# Mutating a minibinder against an Rrf2 family regulator

The target is an Rrf2 family transcriptional regulator from Acetobacteraceae.

Target sequence: MIATRFSVATHIMLLMATEPVGRLTSPRIAVSVNTNPVVVRRIMRLLARAGLVHVRRGQGGASLGREAAGISLDDVWCAVHPAPAPPLLPLHASPDPGCPVGSQVPWLFGDVFLGAETAMRVALAATSLADMKARLGTPTERPDGVSS

Starting binder sequence: SEDRARVKRVIRAAEIILENLQPDFSYENLLGLATVMRAIAKDFARRVGSERSKKVYRMAARLLREMRRRGSVSVREFRRRIEELVRELEKML

The two are predicted to dock like this:
């Protein structure tokens, strides 16, 4: 599922940053994430292929492939969207070249959409798994942005 | 160290910009990228606190101010300015 792949992968990585080595199995991860173990195993394979996790044989379980401070959220994003990956915001095919609007879609939407995706990647690259872990360890009350 | 890891992450953020630059990027696109880069550099300087990290922030902030004052920037000049940020960051490694 493309819509939540990154979120699930990030959740898995955070579990590995916080749990003792050898304690995390696909079923335990699936319970925490609230998804089926098949999805967890598929994402784990992508993360392992990227060197972000090590999966132990025999006893099961997994651990971080390197220090949490050395793993950015962009590393996680790339692991679950391996190259060549389709753009996050793909264009629809073949807008009418005879239409004043349609003829300008490829360059106009292409510019705006690539810029947006690039900005997202830049922001993710600045955030580490260690940053996420540090915030997790302190219960915080979020500001109320919506009247209940 | 944690500061060294932060430097590498900010370098990677700047490299993502460089890898995705297109010759025909709009000013608005470049303005958005400069804005994000400035925010990252500000947080970086706050966390690291060294004179060089503050210089990196000043470089990113200056780029955005100059772009806003002129209302334009060429992709070539924008690339050059981001490359300068990377070179400054690399001195911290």

All structures and outcomes here are computed predictions, and none has been tested experimentally.

## Variant 1: N29D and L33F

In the binder's second helix, N29 hydrogen-bonds to the backbone of target D111, and L33 rests against target T118 and A119. Mutating both is predicted to diminish binding sharply. No reliable complex emerges. Aspartate may be repelled by D111, or phenylalanine may be too bulky, but the pair cannot separate these causes. The starting design remains the reference.

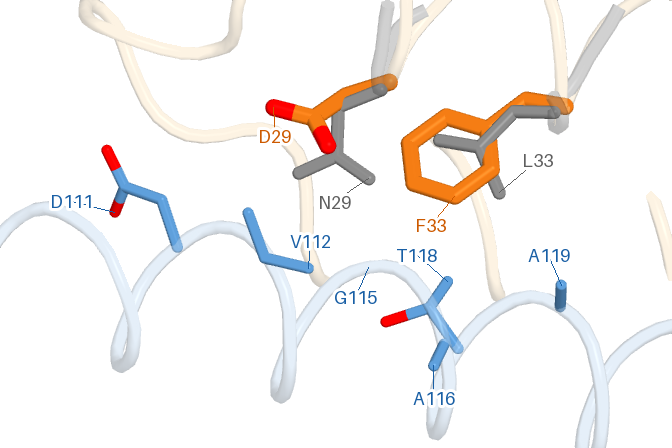
N29D and L33F near target D111, T118 and A119, with old side chains in gray, new ones in orange and target residues in blue. Only one of the repeated predictions is pictured each time, with dashes for its possible hydrogen bonds; the text goes by what most predictions agree on, which may be fewer bonds.

## Variant 2: L33I

Binder L33, which touches target T118 and A119, now changes alone to its isomer. The variant is less likely to bind, by the model, and is dropped. Its placement is uncertain. Isoleucine is just as hydrophobic but branches nearer the backbone, so shape probably matters here.

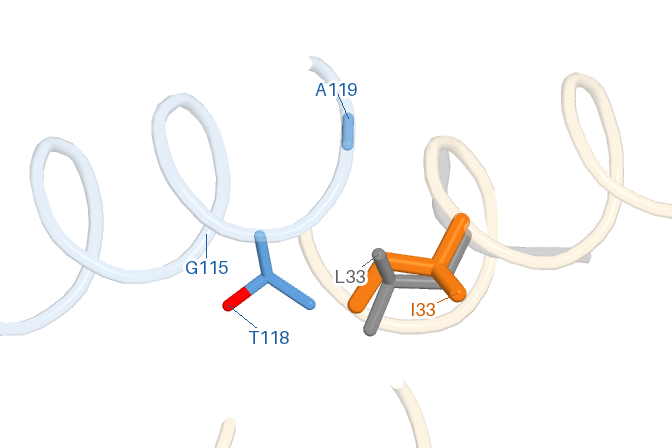
L33I beside target G115, T118 and A119.

## Variant 3: V36L

One turn further along the binder's second helix, V36 contacts target V122. Leucine here is expected to enhance affinity greatly. L36 keeps V122 and also reaches target A119, although binder A13 loses its contact with V122. The longer side chain probably fills this nonpolar patch more completely. The variant becomes the reference.

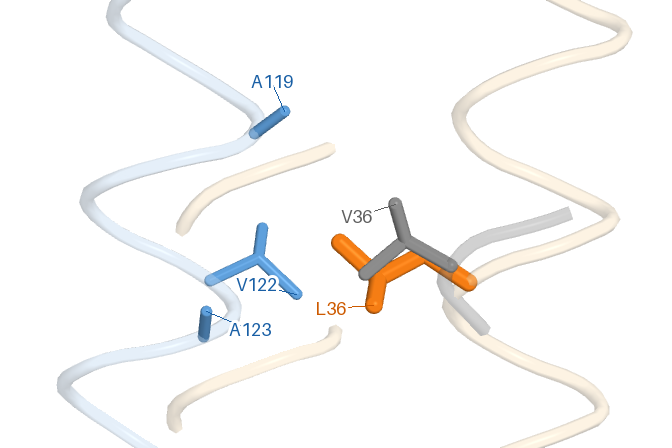
V36L with target A119, V122 and A123.

## Variant 4: R9G and F25Y

R9, in the binder's first helix, hydrogen-bonds to the backbone of target A69 and lies against target S72 and S128. Binder F25, in the loop that follows, touches target L114.

Together, the mutations are predicted to diminish binding greatly, and neither is kept. Y25 retains L114 and adds a hydrogen bond to target T118, while G9 only grazes target A125. The lost arginine contacts are a plausible cause, though neither mutation is tested alone.

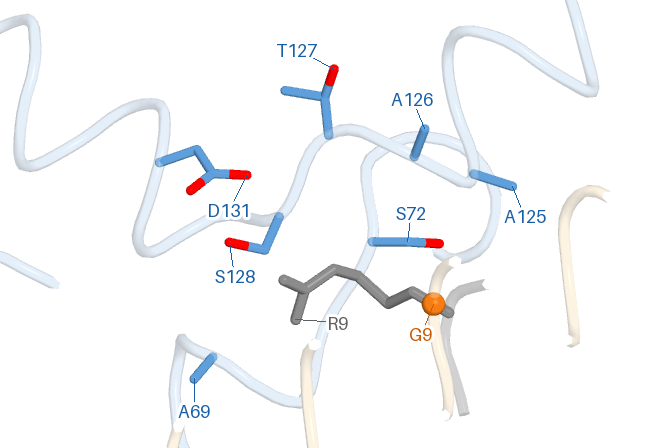
R9G near target A69, S72, A125 and S128.

## Variant 5: I16Y and N20V

These mutations share a face of the binder's first helix, where I16 meets target R121 and V122, and N20 meets target T118. The model makes binding far less likely, so the reference stands. There is no dependable pose to inspect. Tyrosine might crowd position 16, and valine gives up a polar group at position 20.

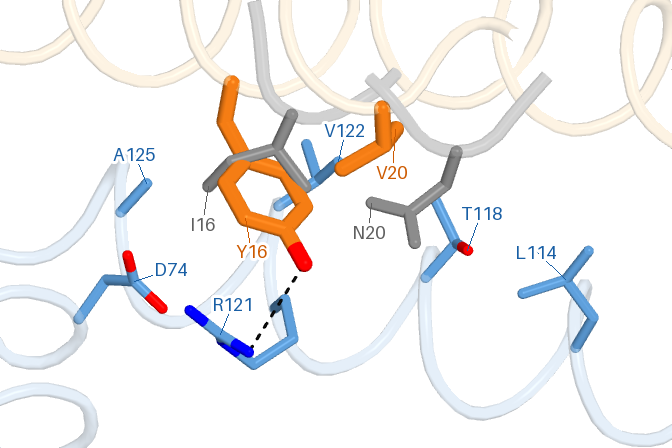
I16Y and N20V with target T118, R121 and V122.

## Variant 6: D24N

Binder D24 sits in the loop and only brushes target D111. Replacing its acid with an amide leaves predicted affinity about the same. N24 is similarly distant from D111, which may explain why the charge matters little. The mutation is not adopted on its own.

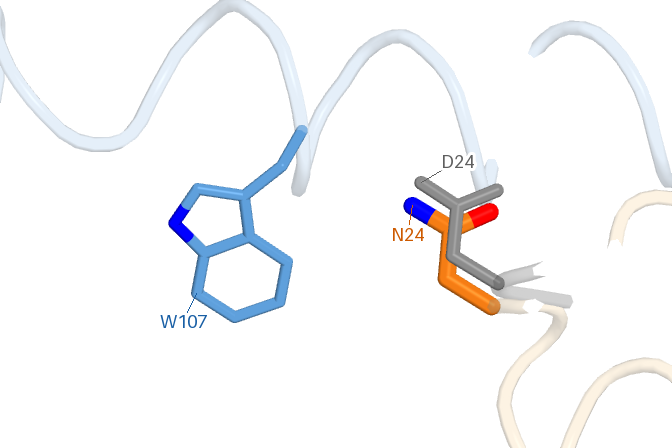
D24N beside target W107.

## Variant 7: R9F and D24N

The loop mutation, at a residue that skims target D111, returns with R9F. In the reference, binder R9 bonds to the backbone of target A69 and touches target S72 and S128.

The pair is predicted to boost binding. F9 spreads across target A69, G70, I71, S72 and S128, while N24 makes only glancing contact with target W107 and D111. Elsewhere, binder R12 gains contact with target A125, binder N20 hydrogen-bonds to target T118, and binder A5 leaves target A69.

Because D24N alone was neutral, R9F probably supplies the gain, its flat ring covering the target's loops better than arginine does. Both mutations enter the reference.

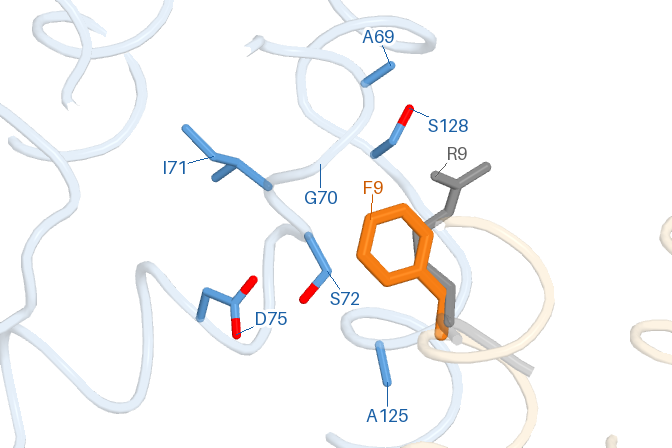
R9F with target A69, G70, I71, S72 and S128.

## Variant 8: I16W

Binder I16, nestled against target R121 and V122, becomes tryptophan. A large reduction in affinity is expected, and the mutation is discarded. The model cannot place this binder with confidence. Taken with the earlier variant containing I16Y, this suggests that the site has little room for a large ring.

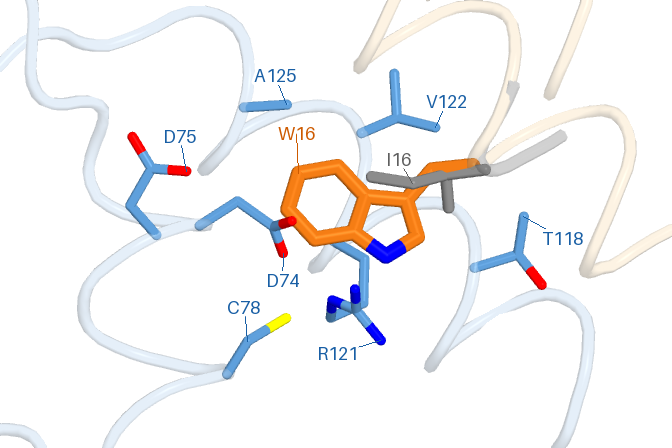
I16W laid onto the reference pose, near target D74, R121 and V122.

## Variant 9: R12G

In the binder's first helix, R12 forms a salt bridge with target D74 and touches target A125, while lying near the like charge of target R121. With glycine here, binding is far less likely by the model, and R12 stays. No trustworthy pose results. Losing the salt bridge and packing probably outweighs any relief from repulsion, and glycine may also loosen the helix.

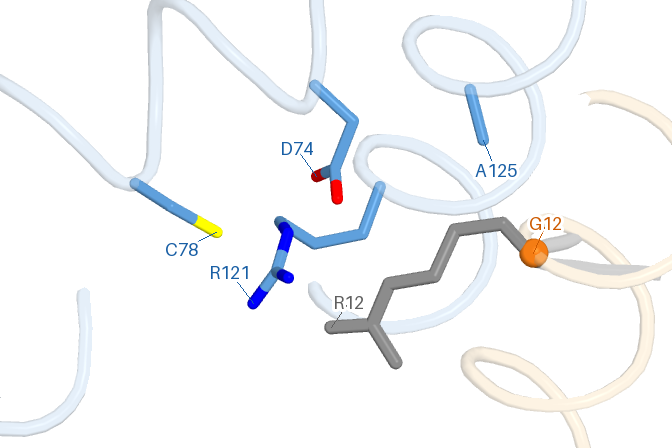
R12G laid onto the reference pose, near target D74, R121 and A125.

## Variant 10: L33S and R47D

Both positions lie in the binder's second helix. L33 covers target T118 and A119, and R47 forms a salt bridge with target D131. The double mutation is expected to reduce affinity heavily and is set aside. The binding mode is unresolved. Serine removes nonpolar bulk and aspartate reverses a complementary charge, so either could be responsible.

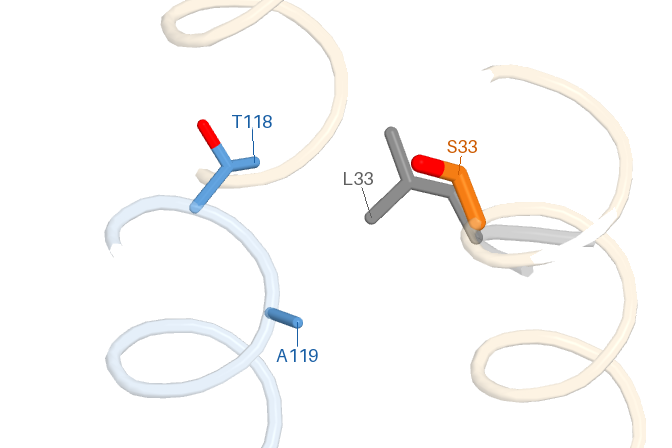
L33S laid onto the reference pose, beside target T118 and A119.

## Variant 11: F9I and A13L

Binder F9 lies across target A69 through S72 and S128. A helical turn away, binder A13 only just reaches target V122 and A125. Predicted binding diminishes steeply with these mutations, and neither is retained. The model settles on no convincing arrangement. Isoleucine may cover less surface than the ring, or leucine may overfill the space at position 13.

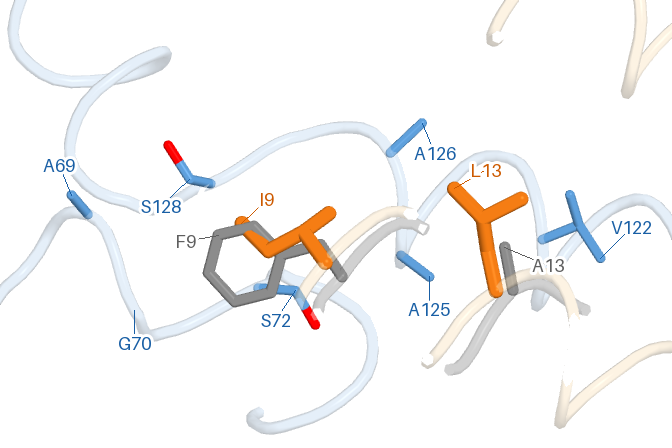
F9I and A13L near target A69, S72, V122, A125 and S128.

## Variant 12: N24E and S26T

In the binder's loop, N24 lightly touches target W107 and D111, while S26 hydrogen-bonds to D111 through both backbone and side chain. This variant is much less likely to bind, by the model, and the reference is unchanged. Its pose is uncertain. Threonine's extra methyl could disturb the S26 bonds, or glutamate could bring negative charge closer to D111 than the tolerated aspartate did.

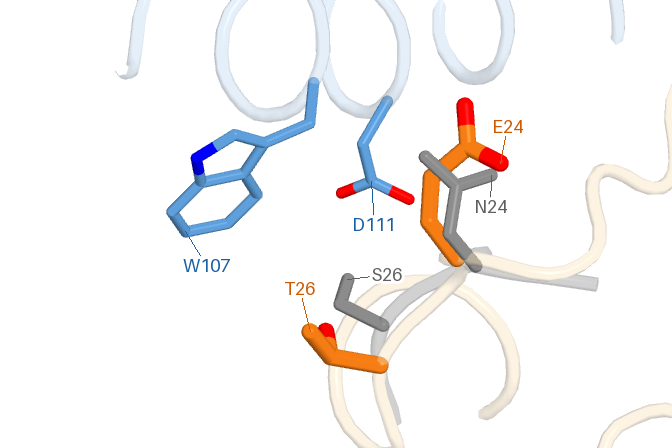
N24E and S26T laid onto the reference pose, with target W107 and D111.

## Variant 13: E2D and L33K

E2, at the start of the binder's first helix, has no consistent target contact, whereas binder L33 sits against target T118 and A119. The mutations are expected to reduce affinity substantially and are not carried forward. No credible complex is found. L33K is the likelier cause, since it puts a charge on a largely nonpolar patch, but it is not tested separately.

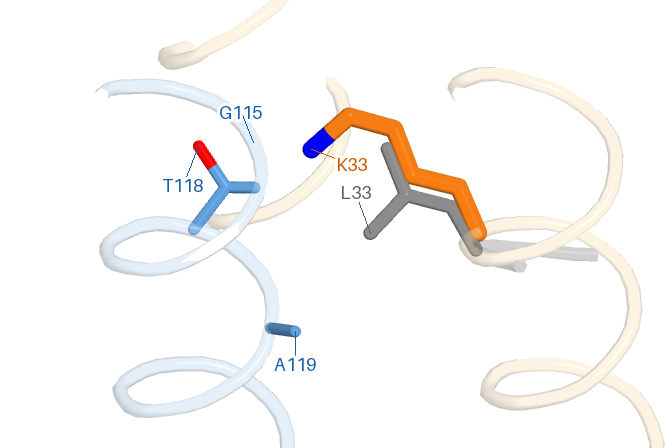
L33K laid onto the reference pose, near target G115, T118 and A119.

## Variant 14: N20M and N29Y

Binder N20 touches and hydrogen-bonds to target T118, and binder N29 bonds to the backbone and side chain of target D111. Replacing both is predicted to diminish binding severely, so the reference holds. The model offers no firm placement. Methionine is a poor hydrogen-bonding partner, and tyrosine may be too large at position 29.

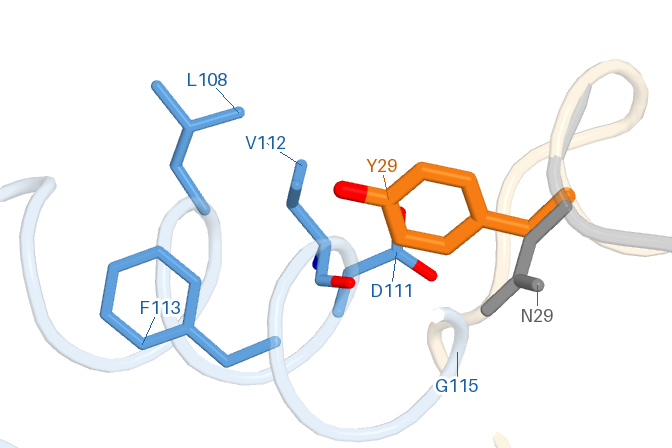
N29Y laid onto the reference pose, near target L108, D111, V112 and G115.

## Variant 15: N20Y and N29T

The same binder asparagines, N20 bonded to target T118 and N29 to target D111, now become tyrosine and threonine. This combination is expected to enhance affinity. Y20 lies along target L114, E117, T118 and R121 and hydrogen-bonds to E117 and R121. T29 preserves a hydrogen bond to D111, though not the one to its backbone.

Tyrosine offers a broad ring with a polar tip, which valine and methionine lack, while threonine stays small and polar. These features may explain the gain, but neither mutation can be credited alone. Both join the reference.

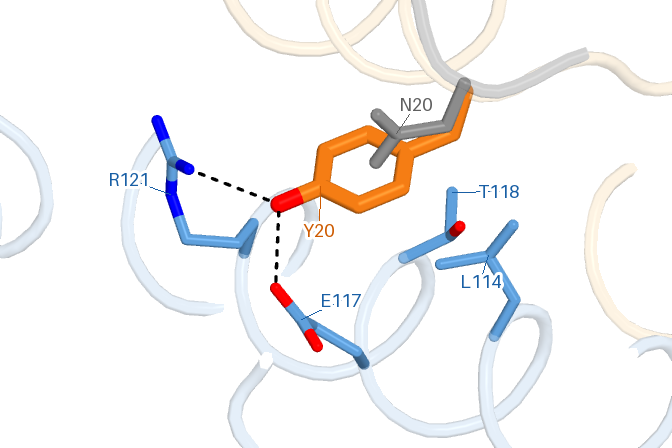
N20Y with target L114, E117, T118 and R121.

## Variant 16: F9R and I16R

Arginine replaces binder F9, which covers target A69 through S72 and S128, and binder I16, which contacts target R121 and V122. The model rates binding as far less likely, and the variant is dropped.

R9 regains its backbone bond to A69 and touches S128, but loses G70, I71 and S72. R16 keeps its predecessor's contacts and forms a salt bridge with target D74, yet sits near the positive R121. Binder R12 gains a salt bridge with target D75 and moves away from R121, while binder R47 loses its bridge to target D131. The new charge pairs apparently cannot offset the lost contacts and added repulsion.

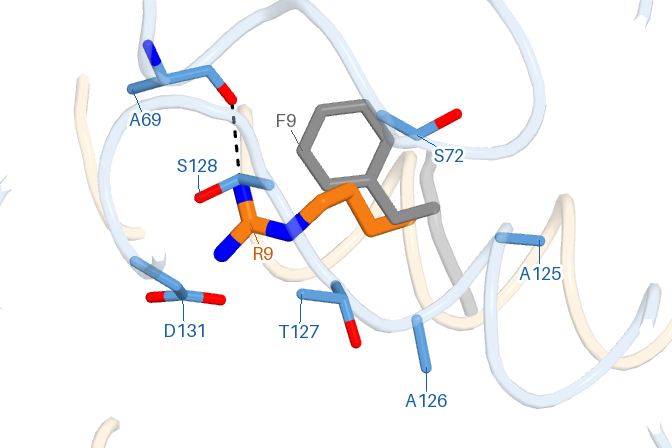
F9R near target A69, S72, S128 and D131.

## Variant 17: N24F

In the current reference, the binder's loop residue N24 touches target W107 and hydrogen-bonds to its backbone. Phenylalanine leaves expected affinity essentially unchanged. F24 contacts target W107, G110 and D111, so broader packing may roughly balance the lost hydrogen bond. N24 is retained.

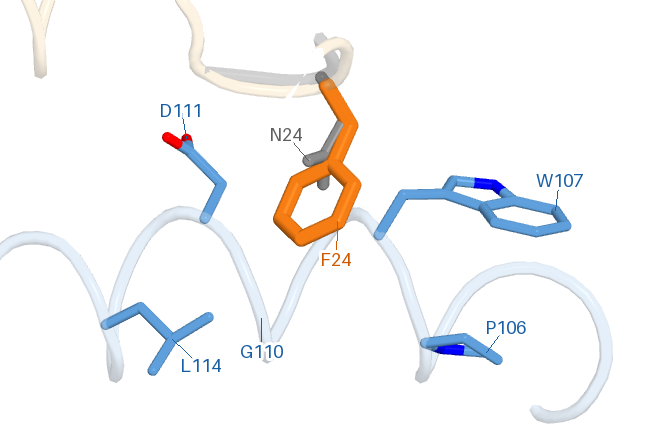
N24F with target W107, G110 and D111.

## The final design

The best design is variant 15, which carries R9F, N20Y, D24N, N29T and V36L. It is predicted to bind far better than the starting design, and its interface is modelled with confidence.

Final binder sequence: SEDRARVKFVIRAAEIILEYLQPNFSYETLLGLATLMRAIAKDFARRVGSERSKKVYRMAARLLREMRRRGSVSVREFRRRIEELVRELEKML

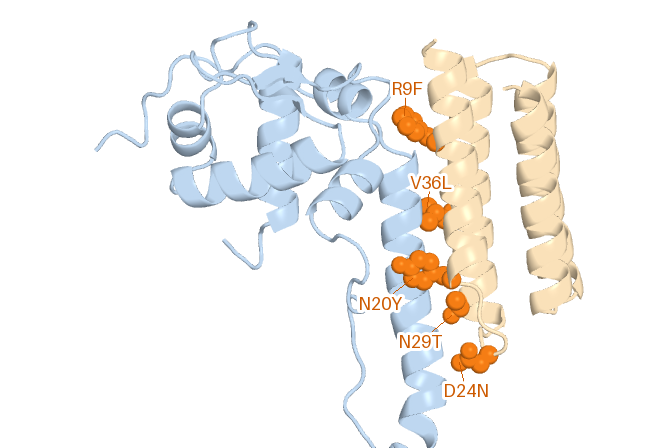
The final complex, with the target in pale blue, the binder in pale orange and the side chains that differ from the start as orange spheres.

## What this target wants

The predictions favor a closely fitted aliphatic core against target T118, A119 and V122. Binder L33 and L36 supply it, with I16, I17 and I40 also meeting V122. Leucine is preferred to valine at position 36 and to isoleucine at position 33.

On either side, the favored designs carry aromatic rings: binder F9 over the target's A69–S72 loop, and binder Y20 bonded to target E117 and R121. They also place small hydrogen-bond donors, binder S26 and T29, at target D111. Binder R12 pairs with target D74, while binder R6 and R47 pair with target D131. Position 24 is more forgiving, accepting aspartate, asparagine or phenylalanine.

The predictions argue against tryptophan at binder position 16, glycine at 12 and replacing L33. With less certainty, because the mutations came in pairs, they also discourage tyrosine or arginine at 16, replacing F9, and acidic or bulky residues at 29.